Nanobody design against a Dethiosulfovibrio phosphoesterase domain protein

The target is a calcineurin-like phosphoesterase domain-containing protein from Dethiosulfovibrio.

Target sequence, possibly a single domain: MKRWLAGACRLLGTVYVPEEVMDRPGEFLLHISDTPSSLFSDLRRIISKIRPAWVVHTGDLVDQIKLEVYPARIECYRNKLRILSKILDGAVARGDFQAMICMGNHDDLYSVKEMFPHCHIAEGTGFFSASGWNFVVSHYSWRIPDLPDMVGLCGHDLSYPSGEIRCFNGIEDIHLFSLKTGGVYRIPYPGYIDDQRQLKRRIGL

Starting nanobody, numbered sequentially along the chain: QVQLVETGGGLVQPGGSLRLSCTASGFTFSNNFMTWYRQAPGKQRELVAVINIRSPFSNYTDSVRGRFTISRDNTKNMVYLQMNSLKPEDTAVYYCNVSFSGSWGQGTQVTVSS

All structures and outcomes here come from computation rather than experiment.

Taken on its own, the CDR3 pair of phenylalanine 100 to aspartate and glycine 102 to serine appears to favor predicted binding. Phe100 only grazes target residues 121 to 123, whereas Asp100 hydrogen-bonds to the target's His120. Gly102 offers just a backbone hydrogen bond to target Glu123, while Ser102 bonds to it, rests against it and also bonds to target Lys113. Small polar groups probably suit this charged patch, though neither mutation can be credited alone. This variant becomes the running best.

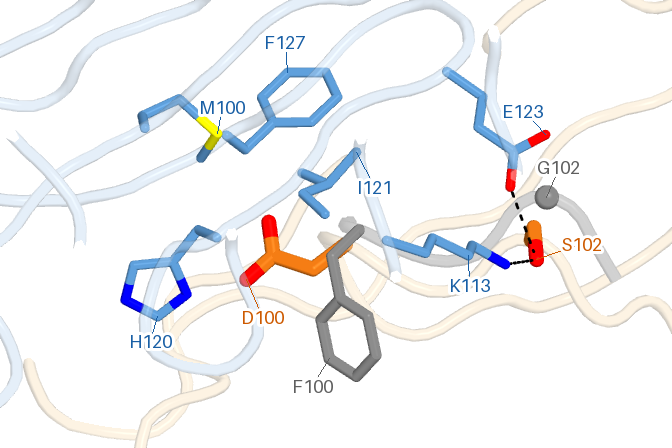
Phenylalanine 100 to aspartate and glycine 102 to serine, with old side chains gray, new ones orange, and target residues including Lys113, His120 and Glu123 blue. The close-ups each come from a single predicted structure, whose polar contacts are dashed; the text counts only contacts that most of the models share.

Predicted affinity following phenylalanine 33 to tryptophan, phenylalanine 57 to asparagine and asparagine 59 to phenylalanine, with the running best as reference, decreases sharply. In CDR1, Trp33 stays against target Phe127 and Phe128 but trades Ser129 for Met150. In CDR2, Asn57 gives up the ring's packing on target Asn134 and Met150, and Phe59 moves from target Leu147 to Asp149 and Met150, losing a hydrogen bond to the Pro148 backbone. The new packing apparently cannot repay these losses.

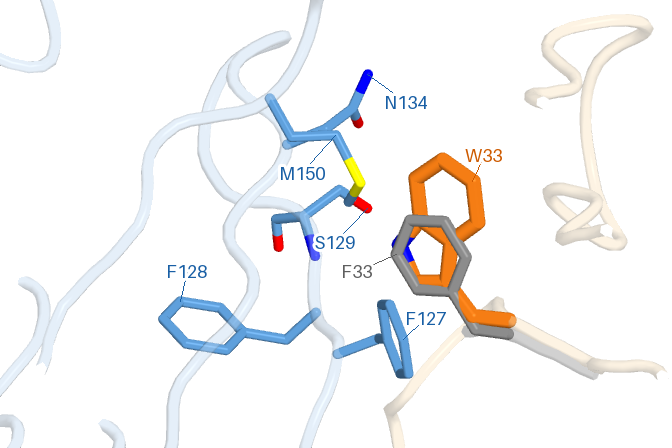
Phenylalanine 33 to tryptophan, beside target Phe127, Phe128 and Met150.

For serine 30 to tyrosine, valine 50 to isoleucine and asparagine 59 to leucine, the prediction is a large setback. Beforehand, Ser30 brushes target His120, Val50 lies against target Phe127, and Asn59 bonds to the target backbone, which a leucine side chain cannot do. The variant has no reliable placement, so its new contacts are unknown.

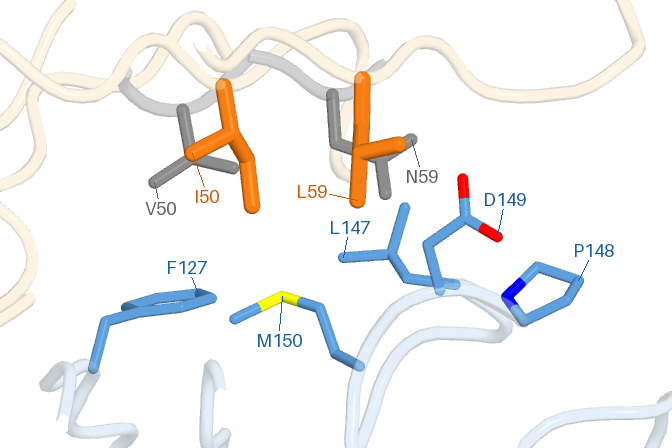
Asparagine 59 to leucine and valine 50 to isoleucine, with target Phe127, Leu147 and Pro148.

By itself, the combination of aspartate 100 to valine and serine 102 to aspartate appears to disfavor modelled binding. The hydrogen bonds to target His120, Lys113 and Glu123 go, as does the one from binder Ser99 to the target's Phe127 backbone, although binder Asn52 gains one to target Ser129. Asp102 also sits against target Glu123, where like charges may repel.

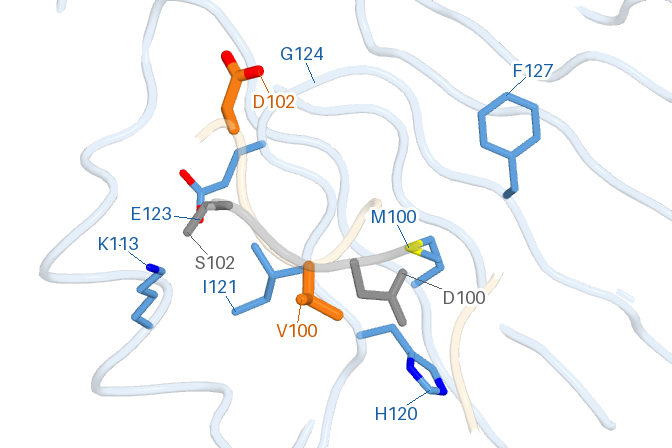
Aspartate 100 to valine and serine 102 to aspartate, near target Lys113, His120 and Glu123.

Following phenylalanine 57 to histidine, asparagine 59 to tyrosine and aspartate 100 to tryptophan, computed affinity falls far below that of the running best. No convincing complex emerges. The mutations make the ring on target Met150 more polar and put bulky aromatics where small residues bond to target Pro148 and His120, and any of these could be responsible.

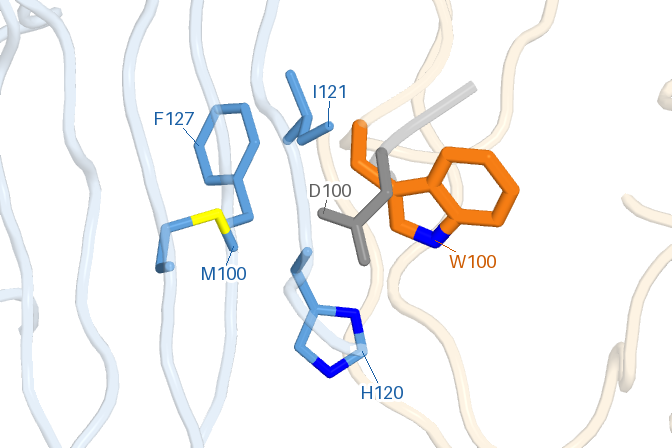
Aspartate 100 to tryptophan, with target Met100, His120 and Ile121.

Asparagine 32 to serine with phenylalanine 57 to glutamine amounts to a major predicted setback. Ser32 loses a faint contact with target Ser129. Gln57 hydrogen-bonds to target Asn134 but no longer covers Met150, and binder Asn59 releases the target's Pro148 backbone. A polar contact seems a poor substitute for the ring's broad nonpolar face.

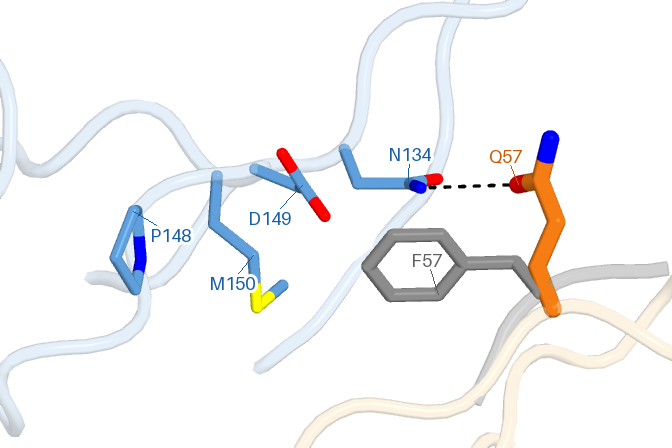
Phenylalanine 57 to glutamine, beside target Asn134 and Met150.

Taken as a pair, valine 50 to tryptophan and asparagine 59 to tyrosine appear to strongly disfavor predicted binding. The nanobody cannot be positioned with confidence. The original CDR2 residues fit against target Phe127 and Leu147 respectively, so crowding by the much larger rings is plausible, though unconfirmed.

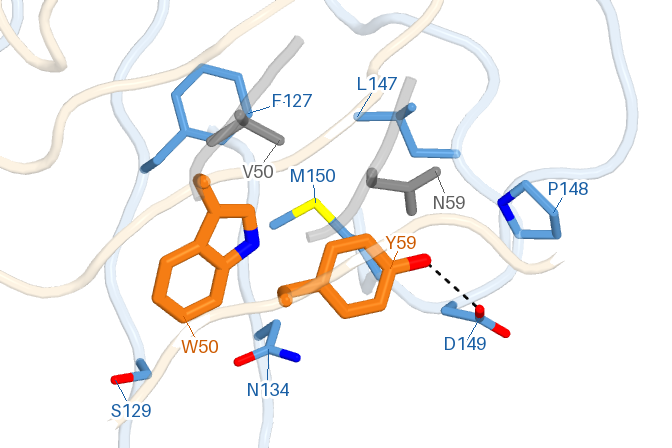
Valine 50 to tryptophan and asparagine 59 to tyrosine, with target Phe127, Leu147 and Pro148.

Expected affinity after phenylalanine 57 to leucine and serine 99 to alanine drops steeply relative to the running best. There is no trustworthy structure to inspect. Leucine offers target Asn134 and Met150 less flat surface, and alanine lacks the hydroxyl that can bond to the target's Phe127 backbone, so either trim could matter.

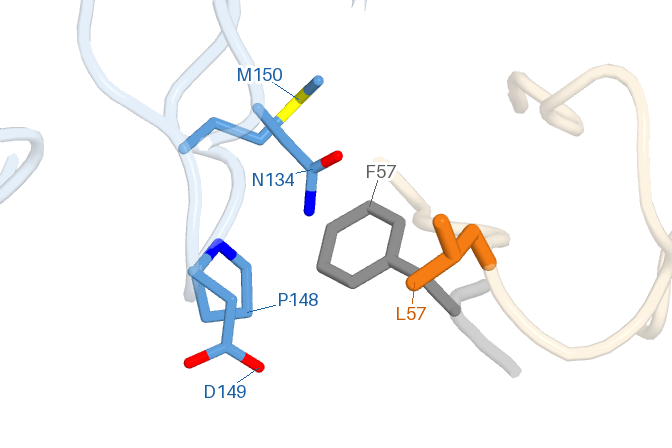
Phenylalanine 57 to leucine, with target Asn134, Asp149 and Met150.

For serine 99 to aspartate and serine 102 to aspartate, the computed result is a severe setback. The nanobody adopts a different pose, in which Asp99 leaves target Phe127 and bonds through its backbone to target Tyr185. Asp102 loses target Lys113 and Glu123 and finds no stable partner. The original site may not accommodate extra negative charge at these positions.

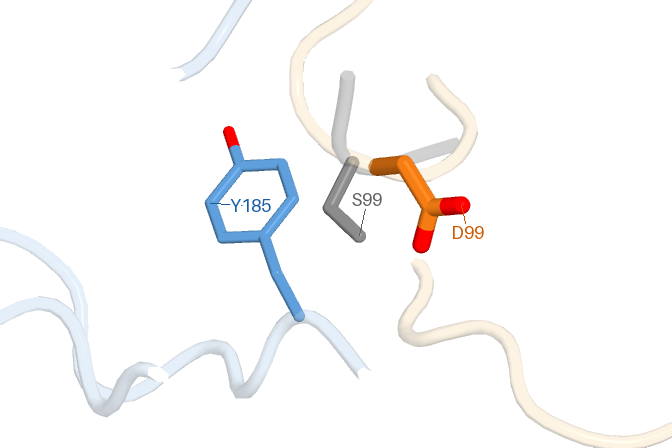
Serine 99 to aspartate near target Tyr185, with the old binder superimposed on the new pose.

On their own, serine 30 to glycine and phenylalanine 33 to methionine appear to favor predicted binding. Position 30 still only skims target His120. Met33 keeps target Phe127, Phe128 and Asn134 and reaches Met150, while binder Asn32 and Asn52 gain hydrogen bonds to target Ser129. Binder Asp62 also ceases to sit near the like-charged target Asp146. Trp33 reaches Met150 too, so methionine's flexibility may matter more than that contact, though the glycine could also contribute. Both mutations enter the running best.

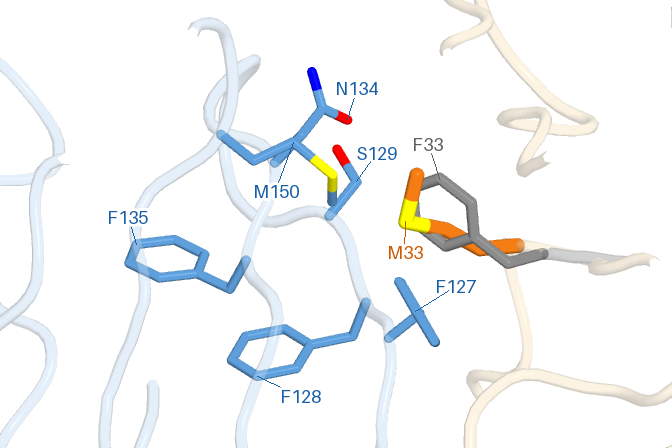
Phenylalanine 33 to methionine, among target Phe127, Phe128, Asn134 and Met150.

Modelled affinity following threonine 28 to leucine, isoleucine 53 to leucine and serine 101 to aspartate increases over the running best. Positions 28 and 53 make no lasting target contact before or after. Ser101 bonds only to the backbone of target Thr125, whereas Asp101 bonds along the backbone of Glu123, Gly124 and Thr125. A carboxylate cupped by a loop's amide groups is the likeliest explanation, although it is not tested alone. All three mutations are carried forward.

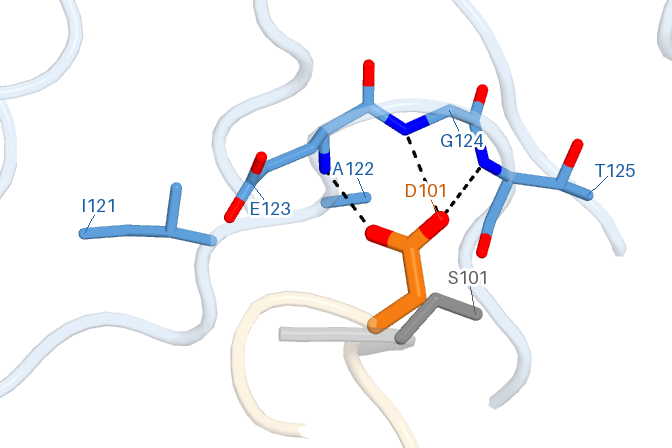
Serine 101 to aspartate, beside target Glu123, Gly124 and Thr125.

Threonine 35 to valine with serine 102 to glutamine comes out as a neutral change in the prediction. Valine, similar in shape to threonine, preserves the contact with target Phe127. Ser102, which by now only leans on target Glu123, gives way to a glutamine bonding to target Lys113 and the Ile121 backbone. It looks like an even trade, and the running best is unchanged.

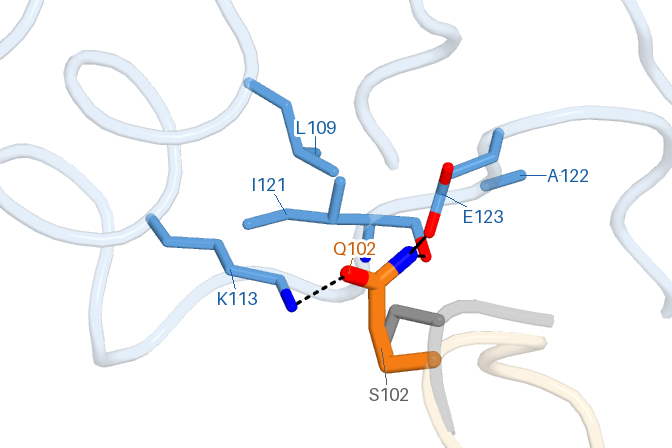
Serine 102 to glutamine, near target Lys113, Ile121 and Glu123.

Taken together, asparagine 31 to aspartate, asparagine 32 to arginine and serine 102 to arginine appear to disfavor computed binding. Asp31 picks up target Trp54 and a main-chain bond with Ser129, but Arg32 abandons target Ser129 for His120. Arg102 leaves target Glu123, and binder Asp101 loses its bond to target Thr125. The arginines may be too large to preserve these close contacts.

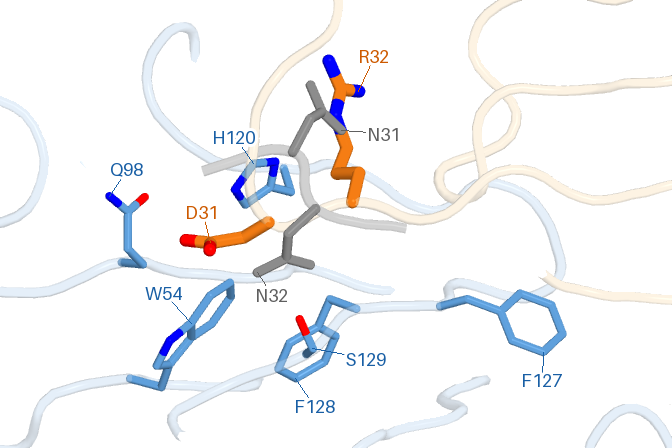
Asparagine 31 to aspartate and asparagine 32 to arginine, with target Trp54, His120 and Ser129.

After phenylalanine 29 to leucine, glycine 30 to serine and asparagine 32 to aspartate, predicted affinity decreases greatly against the running best. Leu29 loses the packing on target Gln98 and the backbone bond to target His120, which Ser30 merely brushes. Asp32 still bonds to target Ser129, but the nanobody shifts and its Asp101 loses its bonds to the target loop. This suggests that CDR1 helps hold CDR3 in register.

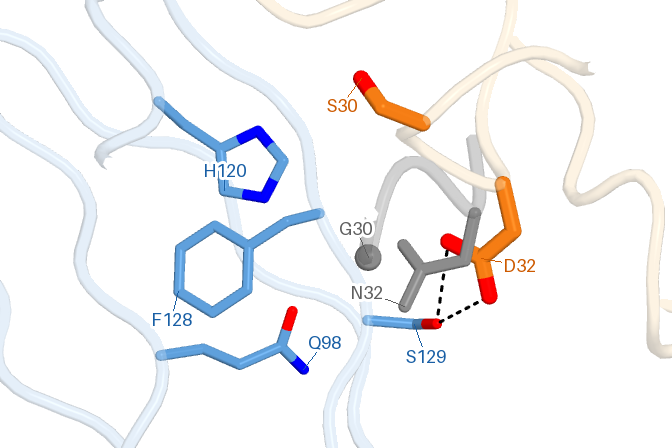
Asparagine 32 to aspartate and glycine 30 to serine, near target Gln98, His120 and Ser129.

For aspartate 100 to valine and serine 102 to lysine, the modelled outcome is a large setback. Position 100 slides from target Ile121 to Ala122, and Lys102 hardly meets target Glu123 despite the opposite charge. Between them, binder Asp101 loses its bond to the Glu123 backbone, so its neighbors may help orient it.

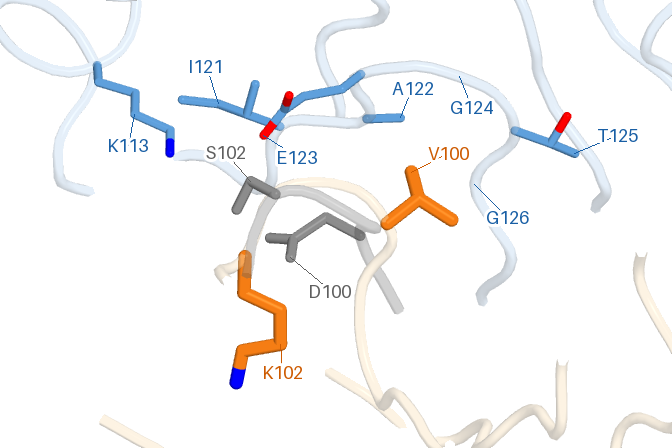
Aspartate 100 to valine and serine 102 to lysine, with target Ile121, Ala122 and Glu123.

By themselves, phenylalanine 29 to tyrosine and aspartate 101 to leucine appear to disfavor predicted binding. Tyr29 adds only a hydroxyl yet disengages from target Gln98 and His120, for reasons the contacts do not reveal. Leu101 rests on target Thr125, but its hydrocarbon side chain cannot reproduce the aspartate's hydrogen bonds.

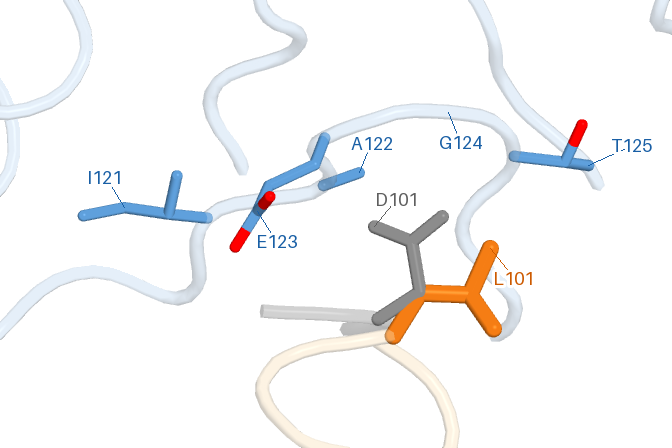
Aspartate 101 to leucine, beside target Glu123, Gly124 and Thr125.

Computed affinity following leucine 28 to tyrosine, phenylalanine 29 to leucine and threonine 35 to leucine decreases sharply from the running best. Position 28 remains unengaged, and Leu29 loses target Gln98. Leu35 still meets target Phe127, but binder Val50 and Ser99 lose contacts with that residue, and binder Asp101 loses target Gly124. Since valine seems tolerated at 35, the longer leucine may be wedging the surfaces apart.

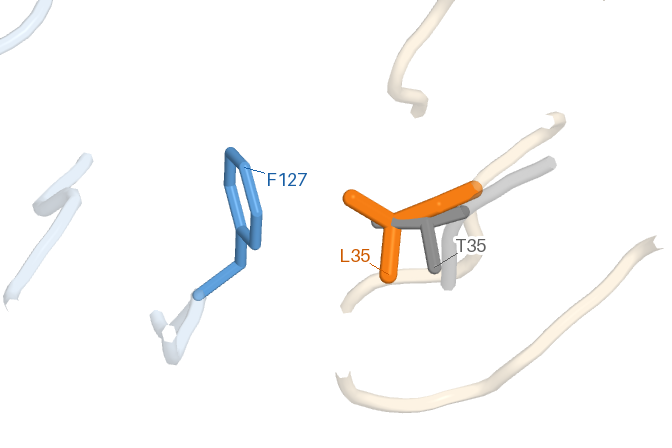
Threonine 35 to leucine, beside target Phe127.

Aspartate 100 to proline, aspartate 101 to glutamate and serine 102 to methionine add up to a predicted setback. Pro100 finds packing on target Met100, His120 and Phe128, but Glu101 loses the bonds to the target loop and Met102 makes only glancing contacts. Binder Asn32 and Ser99 also lose bonds to the target backbone. Charge alone seems insufficient at 101, although proline may also reshape CDR3.

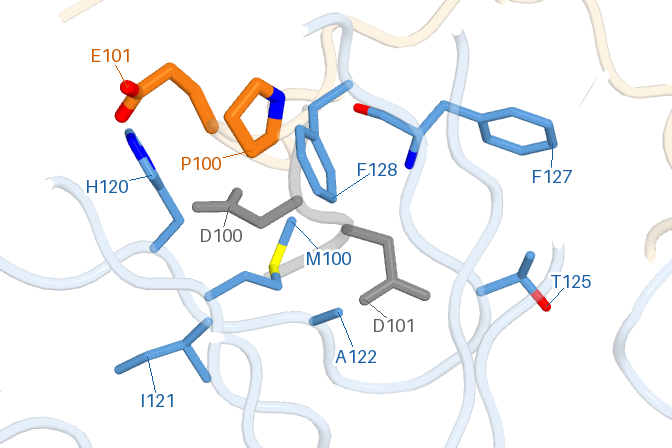
Aspartate 100 to proline and aspartate 101 to glutamate, with target His120, Thr125 and Phe128.

The best design overall carries Leu28, Gly30, Met33, Leu53, Asp100, Asp101 and Ser102. It is predicted to bind far better than the start, with a confidently modelled interface.

Final sequence: QVQLVETGGGLVQPGGSLRLSCTASGFLFGNNMMTWYRQAPGKQRELVAVINLRSPFSNYTDSVRGRFTISRDNTKNMVYLQMNSLKPEDTAVYYCNVSDDSSWGQGTQVTVSS

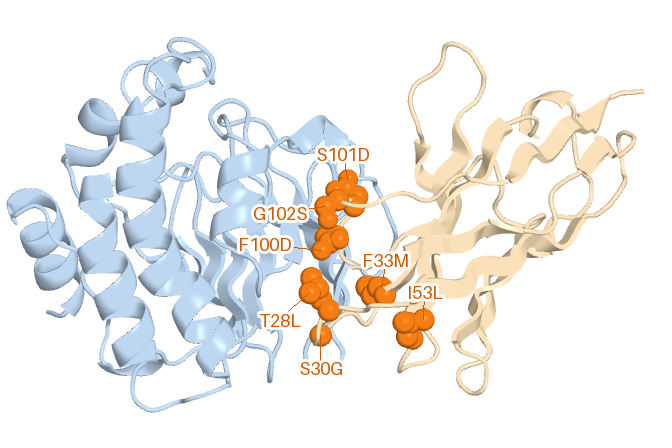
The final complex, with the target pale blue, the binder pale orange and side chains that differ from the start as orange spheres.

The predictions favor a binder that surrounds target Phe127 with moderately sized side chains, here Met33, Thr35, Leu47 and Val50, with valine apparently acceptable at 35. On either flank they favor phenylalanine, at binder position 57 against target Asn134 and Met150 and at 29 against target Gln98. Every variant replacing either ring fares worse, though always alongside other mutations.

Elsewhere they favor short polar side chains, many of which bond to the target's backbone. Binder Asn32 and Asn52 meet target Ser129, binder Asn59 meets target Pro148, binder Ser99 meets target Phe127, and binder Asp101 holds the target loop from Glu123 to Thr125. That aspartate does best with another at 100 and a neutral serine or glutamine at 102. The predictions argue against added bulk around target Phe127, hydrophobic or aromatic residues at binder position 59, charge at 99 or 102, and new packing bought at the cost of these hydrogen bonds.